# Editing a minibinder against a bacterial molybdenum cofactor carrier

The surface this 68-residue minibinder covers is a patchwork of loops, strands and helices on a bacterial molybdenum cofactor carrier, with greasy side chains interspersed among charged ones. Every structure and binding outcome here comes from computation, not measurement.

Target: MLLKIISGGQTGADRAALDAGLDAGFPIGGSCPVGRMAEDGPIDQRYNLLEIGGGYRQRTRKNVADGDGTAIFYDAYLQGGTEATVAFCIKQGKPYKLIDIALVTQTVAVDLLMDFVQQFNISILNVAGPRASGCPAIYDYVNQVISQVIQRSMAE

Starting binder: MRRADLEDALRRGDAVPQRVRRADGSVSLAFALALHGPNRTSVDFVFADDPDNLRTVSIDEALRRMAA

Predicted complex (target, then binder):
């Protein structure tokens, strides 16, 4: 059963997932870079994230390792930090699910992620995707999808 | 596998295993990961032993790899 959402705290997909958890009263966590750096300034302390060295790459590696599986959102182009997340999942033998927000409706994404959580017995779901400046639509999509995943998981 | 089957698997976020002939004649395992770009005429993939290096091929090439 799903028990916790983790992410890196960056704008966009990360922040959307953490906000979905906070708004639902659902456990959140994850790792962020020393200095809590993000596109919109230091990550607010209400996101109870662990600061680790090694920059964005190492906190991404750690979040993949700490999760039981990773949901990876993107918009048409698998690139940048999202590309690195996929590589870490493959190297660590960790389950992942890619969701192209340009092809997949929010309703279908919720169903895909509920199936993913069940298939791999995921308790700690890591969420990754682009930052807001790289994908303006990503925050709303991820926030709505993860909120519904949490709600359906809590109703079970 | 038909084009529609490959597209559906990638749309669901499923990695699709492929066998790829390398320049030295060897055959390597790769994973097709995602449809690439707004027209979806290309496929992103990685070699299993080199996942840090995302690569892109035409969807026609990806389909030929699956026929092997």
């Amino acid at each position: 059963m799903l028990l916790k959402i983790i992410s890196g705290g960056q704008t966009g997909a990360d922040r959307a997932a953490l906000d979905a958890g906070l708004d639902a009263g659902f456990p959140i966590g994850g790792s962020c870079p020393v200095g809590r750096m993000a596109e919109d300034g230091p990550i607010d302390q209400r996101y109870n994230l662990l600061e680790i060295g090694g920059g964005y790459r190492q906190r991404t590696r750690k979040n993949v390792a700490d999760g039981d599986g990773t949901a990876i959102f993107y918009d048409a182009y698998l690139q940048g930090g999202t590309e690195a997340t996929v590589a870490f999942c493959i190297k660590q033998g960790k389950p992942y699910k890619l969701i192209d927000i340009a092809l997949v409706t929010q309703t279908v994404a919720v169903d895909l992620l509920m199936d993913f959580v069940q298939q791999f017995n995921i308790s700690i779901l890591n969420v990754a995707g682009p930052r807001a400046s790289g994908c303006p639509a990503i925050y709303d999509y991820v926030n709505q999808v993860i909120s519904q995943v949490i709600q359906r998981s809590m109703a079970e | 596998m038909r084009r529609a089957d490959l597209e559906d698997a990638l749309r669901r976020g499923d990695a699709v295993p492929q066998r790829v002939r390398r320049a030295d004649g060897s055959v390597s395992l790769a994973f097709a990961l995602a449809l690439h770009g707004p027209n979806r005429t290309s496929v992103d993939f990685v070699f299993a032993d080199d996942p840090d290096n995302l690569r892109t091929v035409s969807i026609d090439e990806a389909l030929r790899r699956m026929a092997a």

Each trial edits the incumbent, the best design so far, and is compared with it. All edits are to the binder.

## Trial 1: L35Q + R40N

Is L35Q + R40N predicted to help or hurt?

Result: It hurts badly, leaving no reliable pose. Binder loop residue R40 normally lies against target A76 and L103 and forms a salt bridge with D100, while strand residue L35 only grazes that area. Short, neutral asparagine cannot replace the bridge, a plausible cause, though L35Q may contribute.

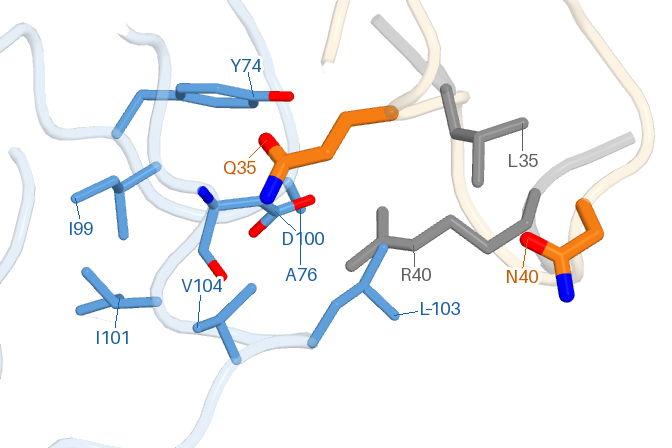
R40N and L35Q laid onto the incumbent's pose near target A76, D100 and L103, with old side chains gray, new ones orange and target residues blue. Here and below, any dashes link polar atoms that lie close in one sampled model; the text counts only contacts that most of the models share.

## Trial 2: L33K + L35K + L54Q

Is L33K + L35K + L54Q deleterious to predicted binding?

Result: Yes, severely, and the placement becomes uncertain. Binder L33, on the second strand, and L54, in a loop, both rest against target L78. Swapping these and L35 for charged or polar residues probably spoils a hydrophobic contact.

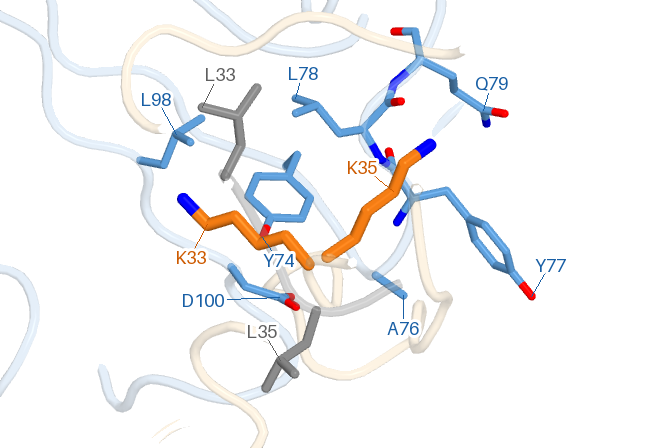
L33K and L35K laid onto the incumbent's pose near target Y74, L78 and L98.

## Trial 3: A15W + G37V

Would A15W + G37V be a step backward?

Result: Yes, predicted binding worsens greatly, with no dependable pose. Binder A15 skims target Y96, and G37 makes a backbone-to-backbone hydrogen bond with target A76. Both small loop residues grow, so crowding is a reasonable guess.

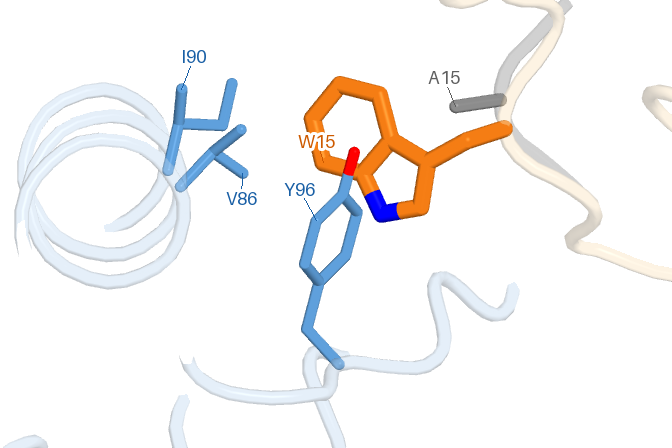
A15W laid onto the incumbent's pose beside target V86, I90 and Y96.

## Trial 4: G13R + H36R + P51E

Is G13R + H36R + P51E expected to be beneficial, detrimental or neutral?

Result: Strongly detrimental, with the docking left unresolved. Binder G13 sits by target K97, H36 leans on Y77, and loop residue P51 nestles against helical A87, I90 and K91. Arginine could repel K97, and glutamate is a poor substitute for proline's nonpolar ring.

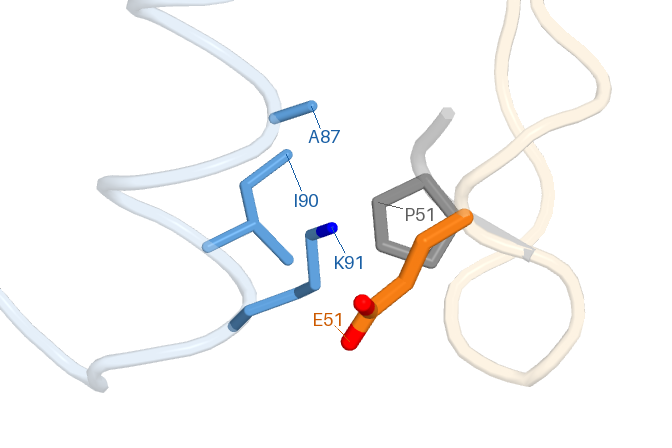
P51E laid onto the incumbent's pose beside target A87, I90 and K91.

## Trial 5: L33Y + D52N

How would a binder carrying L33Y + D52N fare?

Result: Likely far worse than the incumbent, as no trustworthy pose emerges. Binder loop residue D52 bridges to target R57 and K91, and asparagine keeps its shape but drops its charge. Tyrosine may also be too bulky beside target L78.

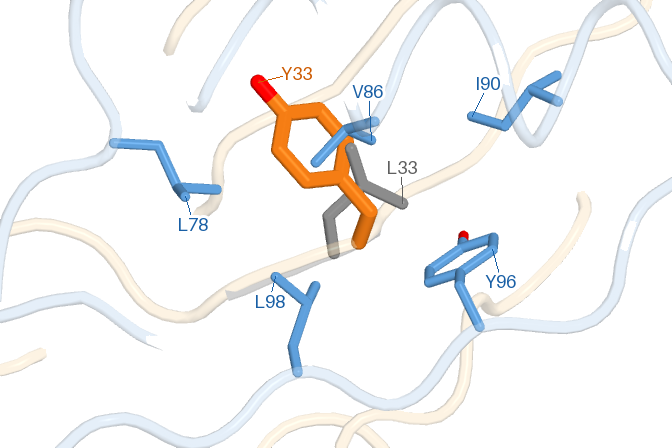
L33Y near target L78, V86, I90, Y96 and L98.

## Trial 6: F31H + L54F

Does F31H + L54F help or hurt predicted binding?

Result: It helps, and both edits enter the incumbent. Binder F54 keeps leucine's contacts with target L78 and E83 and reaches V86, though the backbone hydrogen bond to E83 goes. H31, on the second strand, brushes target Y96, where phenylalanine had no steady contact. Binder A15 now settles against Y96, and L33 against V86 and Y96. Broader hydrophobic contact may explain the gain, but neither edit can claim it alone.

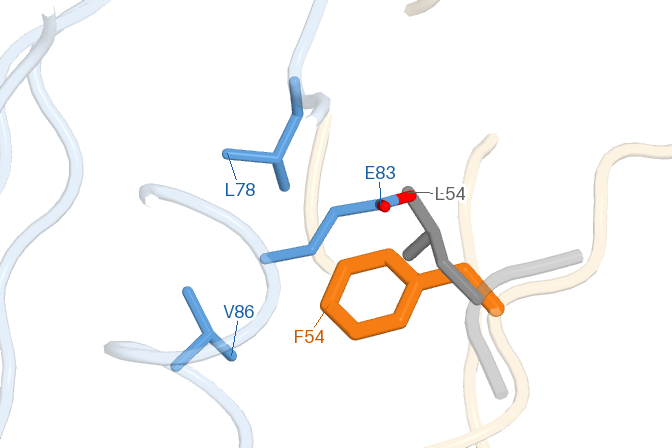
L54F beside target L78, E83 and V86.

## Trial 7: R11L + G37D + R40L + A48K

Is R11L + G37D + R40L + A48K deleterious in the prediction?

Result: Yes, highly so, and the pose is no longer credible. In the incumbent, binder R11, G37 and A48 make only glancing contacts. The clearest loss is R40's salt bridge to target D100, which leucine cannot form, although aspartate may also strain the loop at binder position 37.

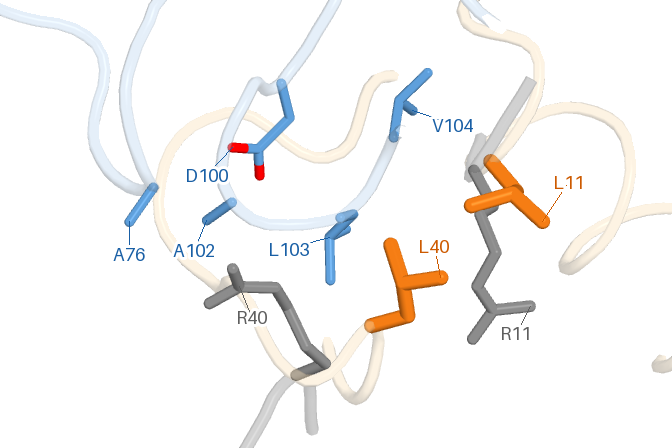
R40L and R11L near target A76, D100, L103 and V104.

## Trial 8: L33Y + V46Y

Would L33Y + V46Y set this binder back?

Result: Yes, predicted binding drops steeply, with no settled placement. Binder L33 now fits among target L78, V86 and Y96, while V46, on the third strand, grazes I90. The rings probably overfill this space. L33Y has fared poorly with different partner edits, which casts suspicion on it without isolating it.

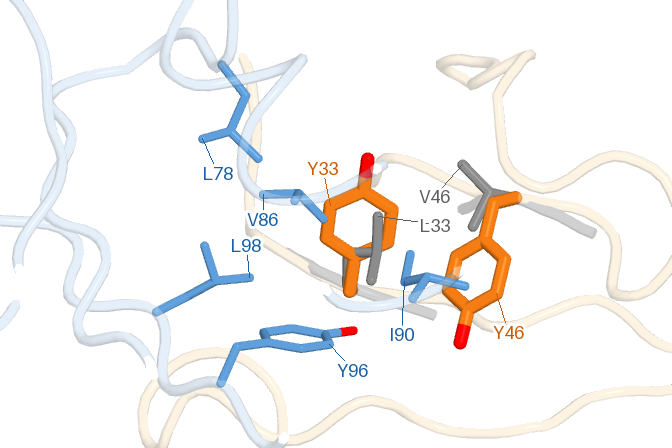
L33Y and V46Y near target L78, V86, I90 and Y96.

## Trial 9: R12P + P51I

Which label fits the prediction for R12P + P51I: beneficial, detrimental or neutral?

Result: Detrimental by a wide margin, and the docking is uncertain. Binder R12, in the first helix, touches target L112 and has a backbone hydrogen bond to K97. Proline could distort that helix, while isoleucine at binder position 51 may lose the loop shape that meets target A87, I90 and K91.

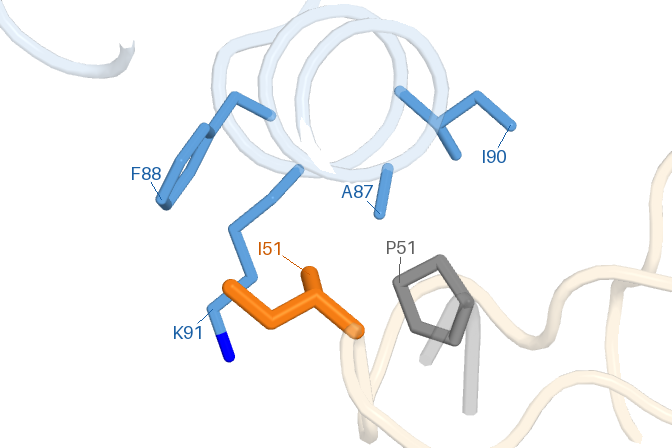
P51I beside target A87, I90 and K91.

## Trial 10: D14A + R40L

Were the binder to carry D14A + R40L, how would it compare?

Result: Likely much worse than the incumbent, with no convincing pose. Each edit removes a salt bridge: binder loop residue D14 pairs with target K97, and R40 with target D100. Nonpolar replacements presumably leave those charges unpartnered.

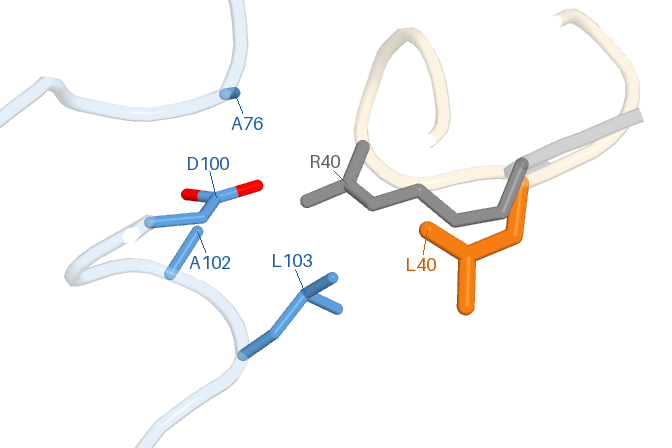
R40L near target A76, D100 and L103.

## Trial 11: D14R + F54R

Should D14R + F54R help or hurt?

Result: It hurts predicted binding greatly, and the binder cannot be placed reliably. D14R puts a positive charge opposite target K97. F54R could in principle pair with target E83, but it gives up a ring that suits L78 and V86.

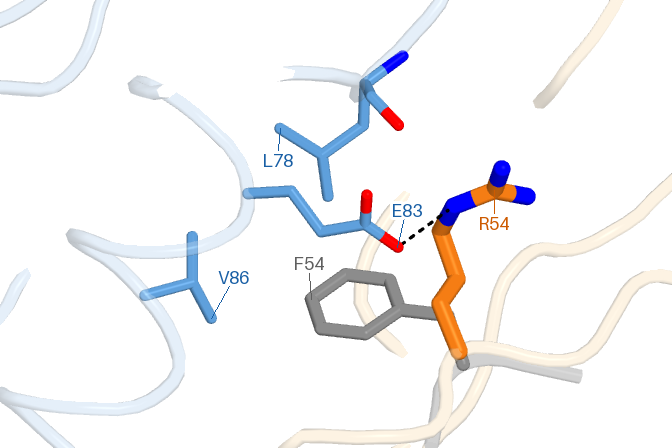
F54R beside target L78, E83 and V86.

## Trial 12: A15S + F54L + A62F

Is A15S + F54L + A62F deleterious to modelled binding?

Result: No, it is strongly advantageous, and all three edits carry forward. Binder S15 stays against target Y96 and adds a hydrogen bond, something alanine's methyl cannot do. L54, restored, holds target L78 and E83 but releases V86, so phenylalanine is not required here. Binder H31 gains contact with target I90, and L33 with L98. Position 62, in the binder's second helix, has no steady contact either way. The serine is an appealing explanation, but an unisolated one.

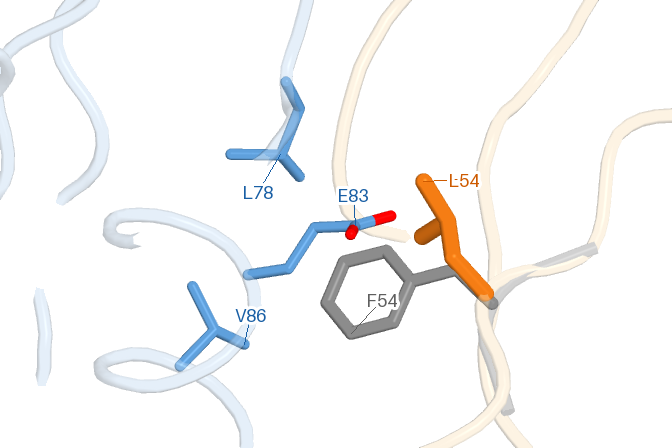
F54L beside target L78, E83 and V86.

## Trial 13: A34S + V57I

Would A34S + V57I be a step backward?

Result: No, it is a predicted step forward and becomes the incumbent. On the binder's second strand, A34 only skims target Y74 and L78, whereas S34 sits firmly against Y74. That closer fit may help, even as binder R12 loses target L112. Position 57, on the binder's fourth strand, stays off the interface, so contacts cannot explain any effect it has.

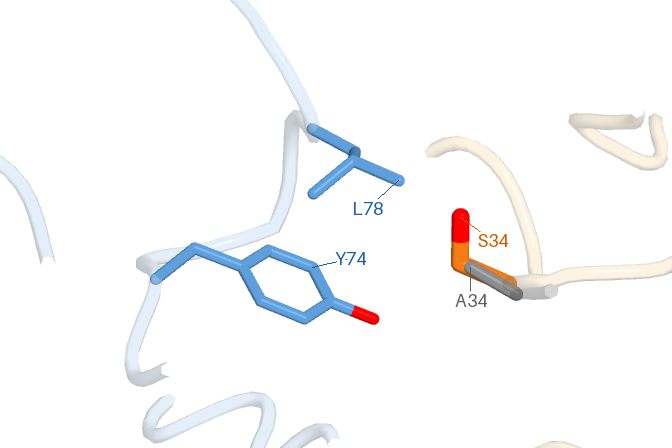
A34S beside target Y74 and L78.

## Trial 14: H31P + P38G + S42T

Is H31P + P38G + S42T beneficial, detrimental or neutral for predicted binding?

Result: Heavily detrimental. Binder P31 loses histidine's contact with target I90, and proline tends to disrupt strands. G38 keeps only a trace of proline's contact with target Y77 and may loosen its loop. Binder position 42 has no steady contact before or after.

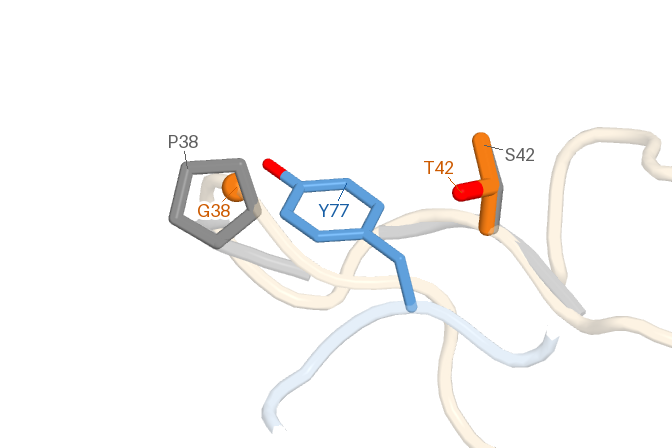
P38G and S42T, with target Y77.

## Trial 15: D14W + G37L

How would the binder fare with D14W + G37L?

Result: Likely far worse than the incumbent. Binder W14 loses the salt bridge to target K97 and finds no steady replacement. L37 leans on target A76 and Y77 but forfeits glycine's backbone hydrogen bonds to them. Binder S34 and H36 slip off target Y74 and Y77, and new hydrogen bonds around Y96 and K97 apparently do not compensate.

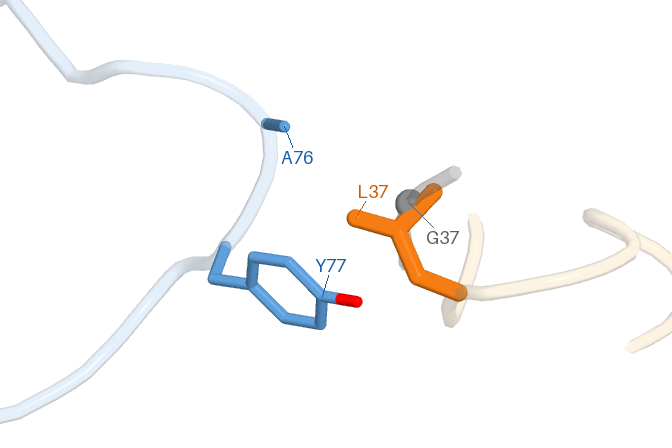
G37L beside target A76 and Y77.

## Trial 16: P38L + L54T

Does P38L + L54T help or hurt in the model?

Result: It hurts a great deal. Binder L38 loses proline's contact with target Y77. T54 hydrogen-bonds to target E83 but abandons L78, suggesting that a polar bond is a poor trade for hydrophobic cover here. Elsewhere hydrogen bonds reshuffle, and binder S34 and R40 ease away from target Y74 and A76.

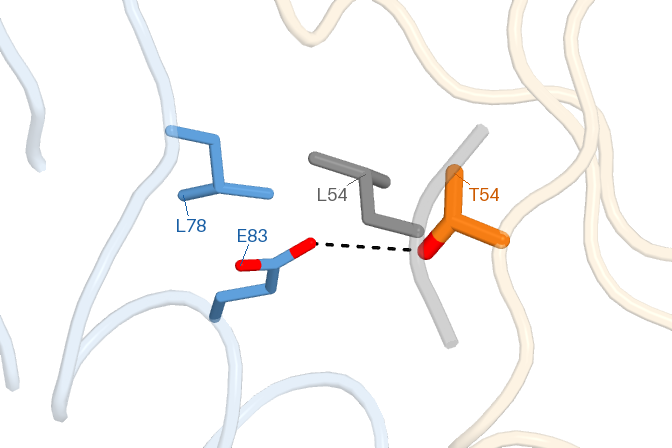
L54T beside target L78 and E83.

## Trial 17: M1I + P17R + D44A + M66Q

Is M1I + P17R + D44A + M66Q expected to be deleterious?

Result: No, it is advantageous, and all four edits are kept. Only binder D44, on the third strand, grazes the target, at L78, and none of the replacements makes steady contact. Yet binder S34 gains a hydrogen bond to target Y74, and H36 meets L78 and bonds to its backbone. Binder G37 loses its bond to target A76, and P38 its contact with Y77. Removing a charge near greasy L78 might help, but the edited residues' contacts do not explain the gain.

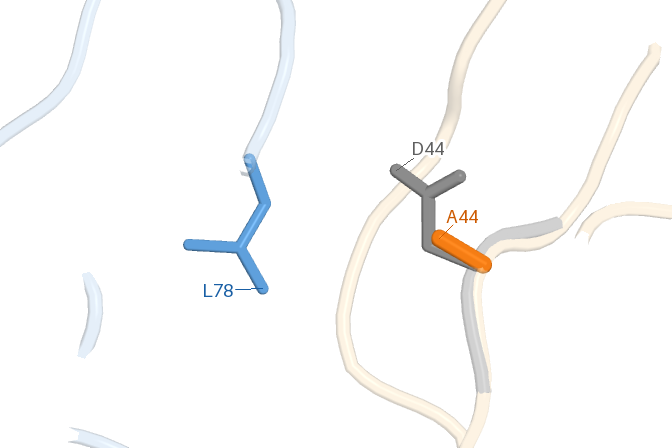
D44A near target L78.

## Trial 18: S15F + H31W + S34I + H36M

Would S15F + H31W + S34I + H36M move the binder backward?

Result: Yes, predicted binding worsens sharply, and no reliable pose remains. Binder S15, S34 and H36 lose the side chains that hydrogen-bond to target Y96, Y74 and the L78 backbone. Tryptophan also adds bulk where H31 meets target I90. Lost bonds and crowding could both contribute.

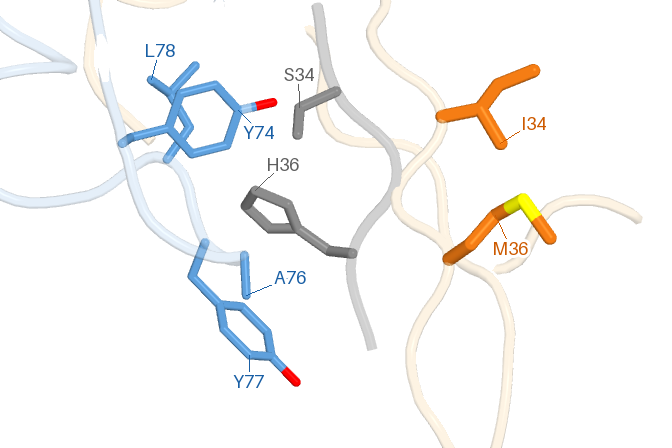
H36M and S34I laid onto the incumbent's pose near target Y74, Y77 and L78.

## What this target wants

The best design comes from trial 17, with a confidently modelled interface and far better predicted binding than the start. It carries M1I + A15S + P17R + F31H + A34S + D44A + V57I + A62F + M66Q.

Final binder: IRRADLEDALRRGDSVRQRVRRADGSVSLAHALSLHGPNRTSVAFVFADDPDNLRTISIDEFLRRQAA

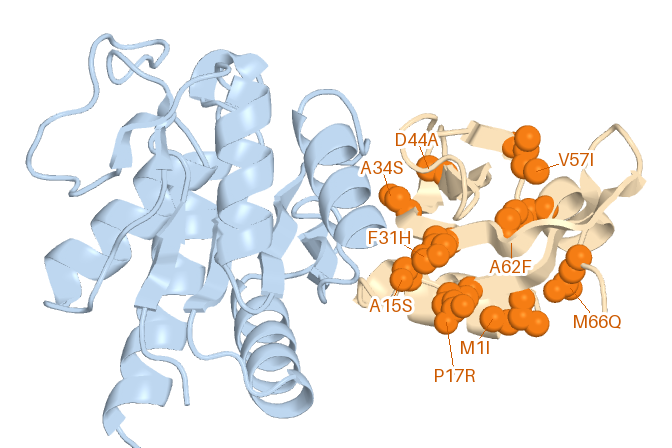
The final complex, with the target pale blue, the binder pale orange and side chains that differ from the start as orange spheres.

Every trial combines edits, so preferences at single positions are inferences. The predictions favor a hydrophobic center: binder L33 against target L78, V86, Y96 and L98, leucine or phenylalanine at binder position 54 over L78, and P51 against the helix bearing A87, I90 and K91. They also favor matched charges, with binder D14 facing target K97, R40 facing D100, and D52 facing R57 and K91.

At binder positions 15 and 34, the predictions favor small serines that hydrogen-bond to target Y96 and Y74. Binder H31 suits target I90, H36 suits Y77 and L78, and G37 and P38 are best left intact beside that target loop. The changes to avoid are those that break the salt bridges, put polar groups at binder positions 33 or 54, add bulk at the small residues, or introduce proline into a binder helix or strand.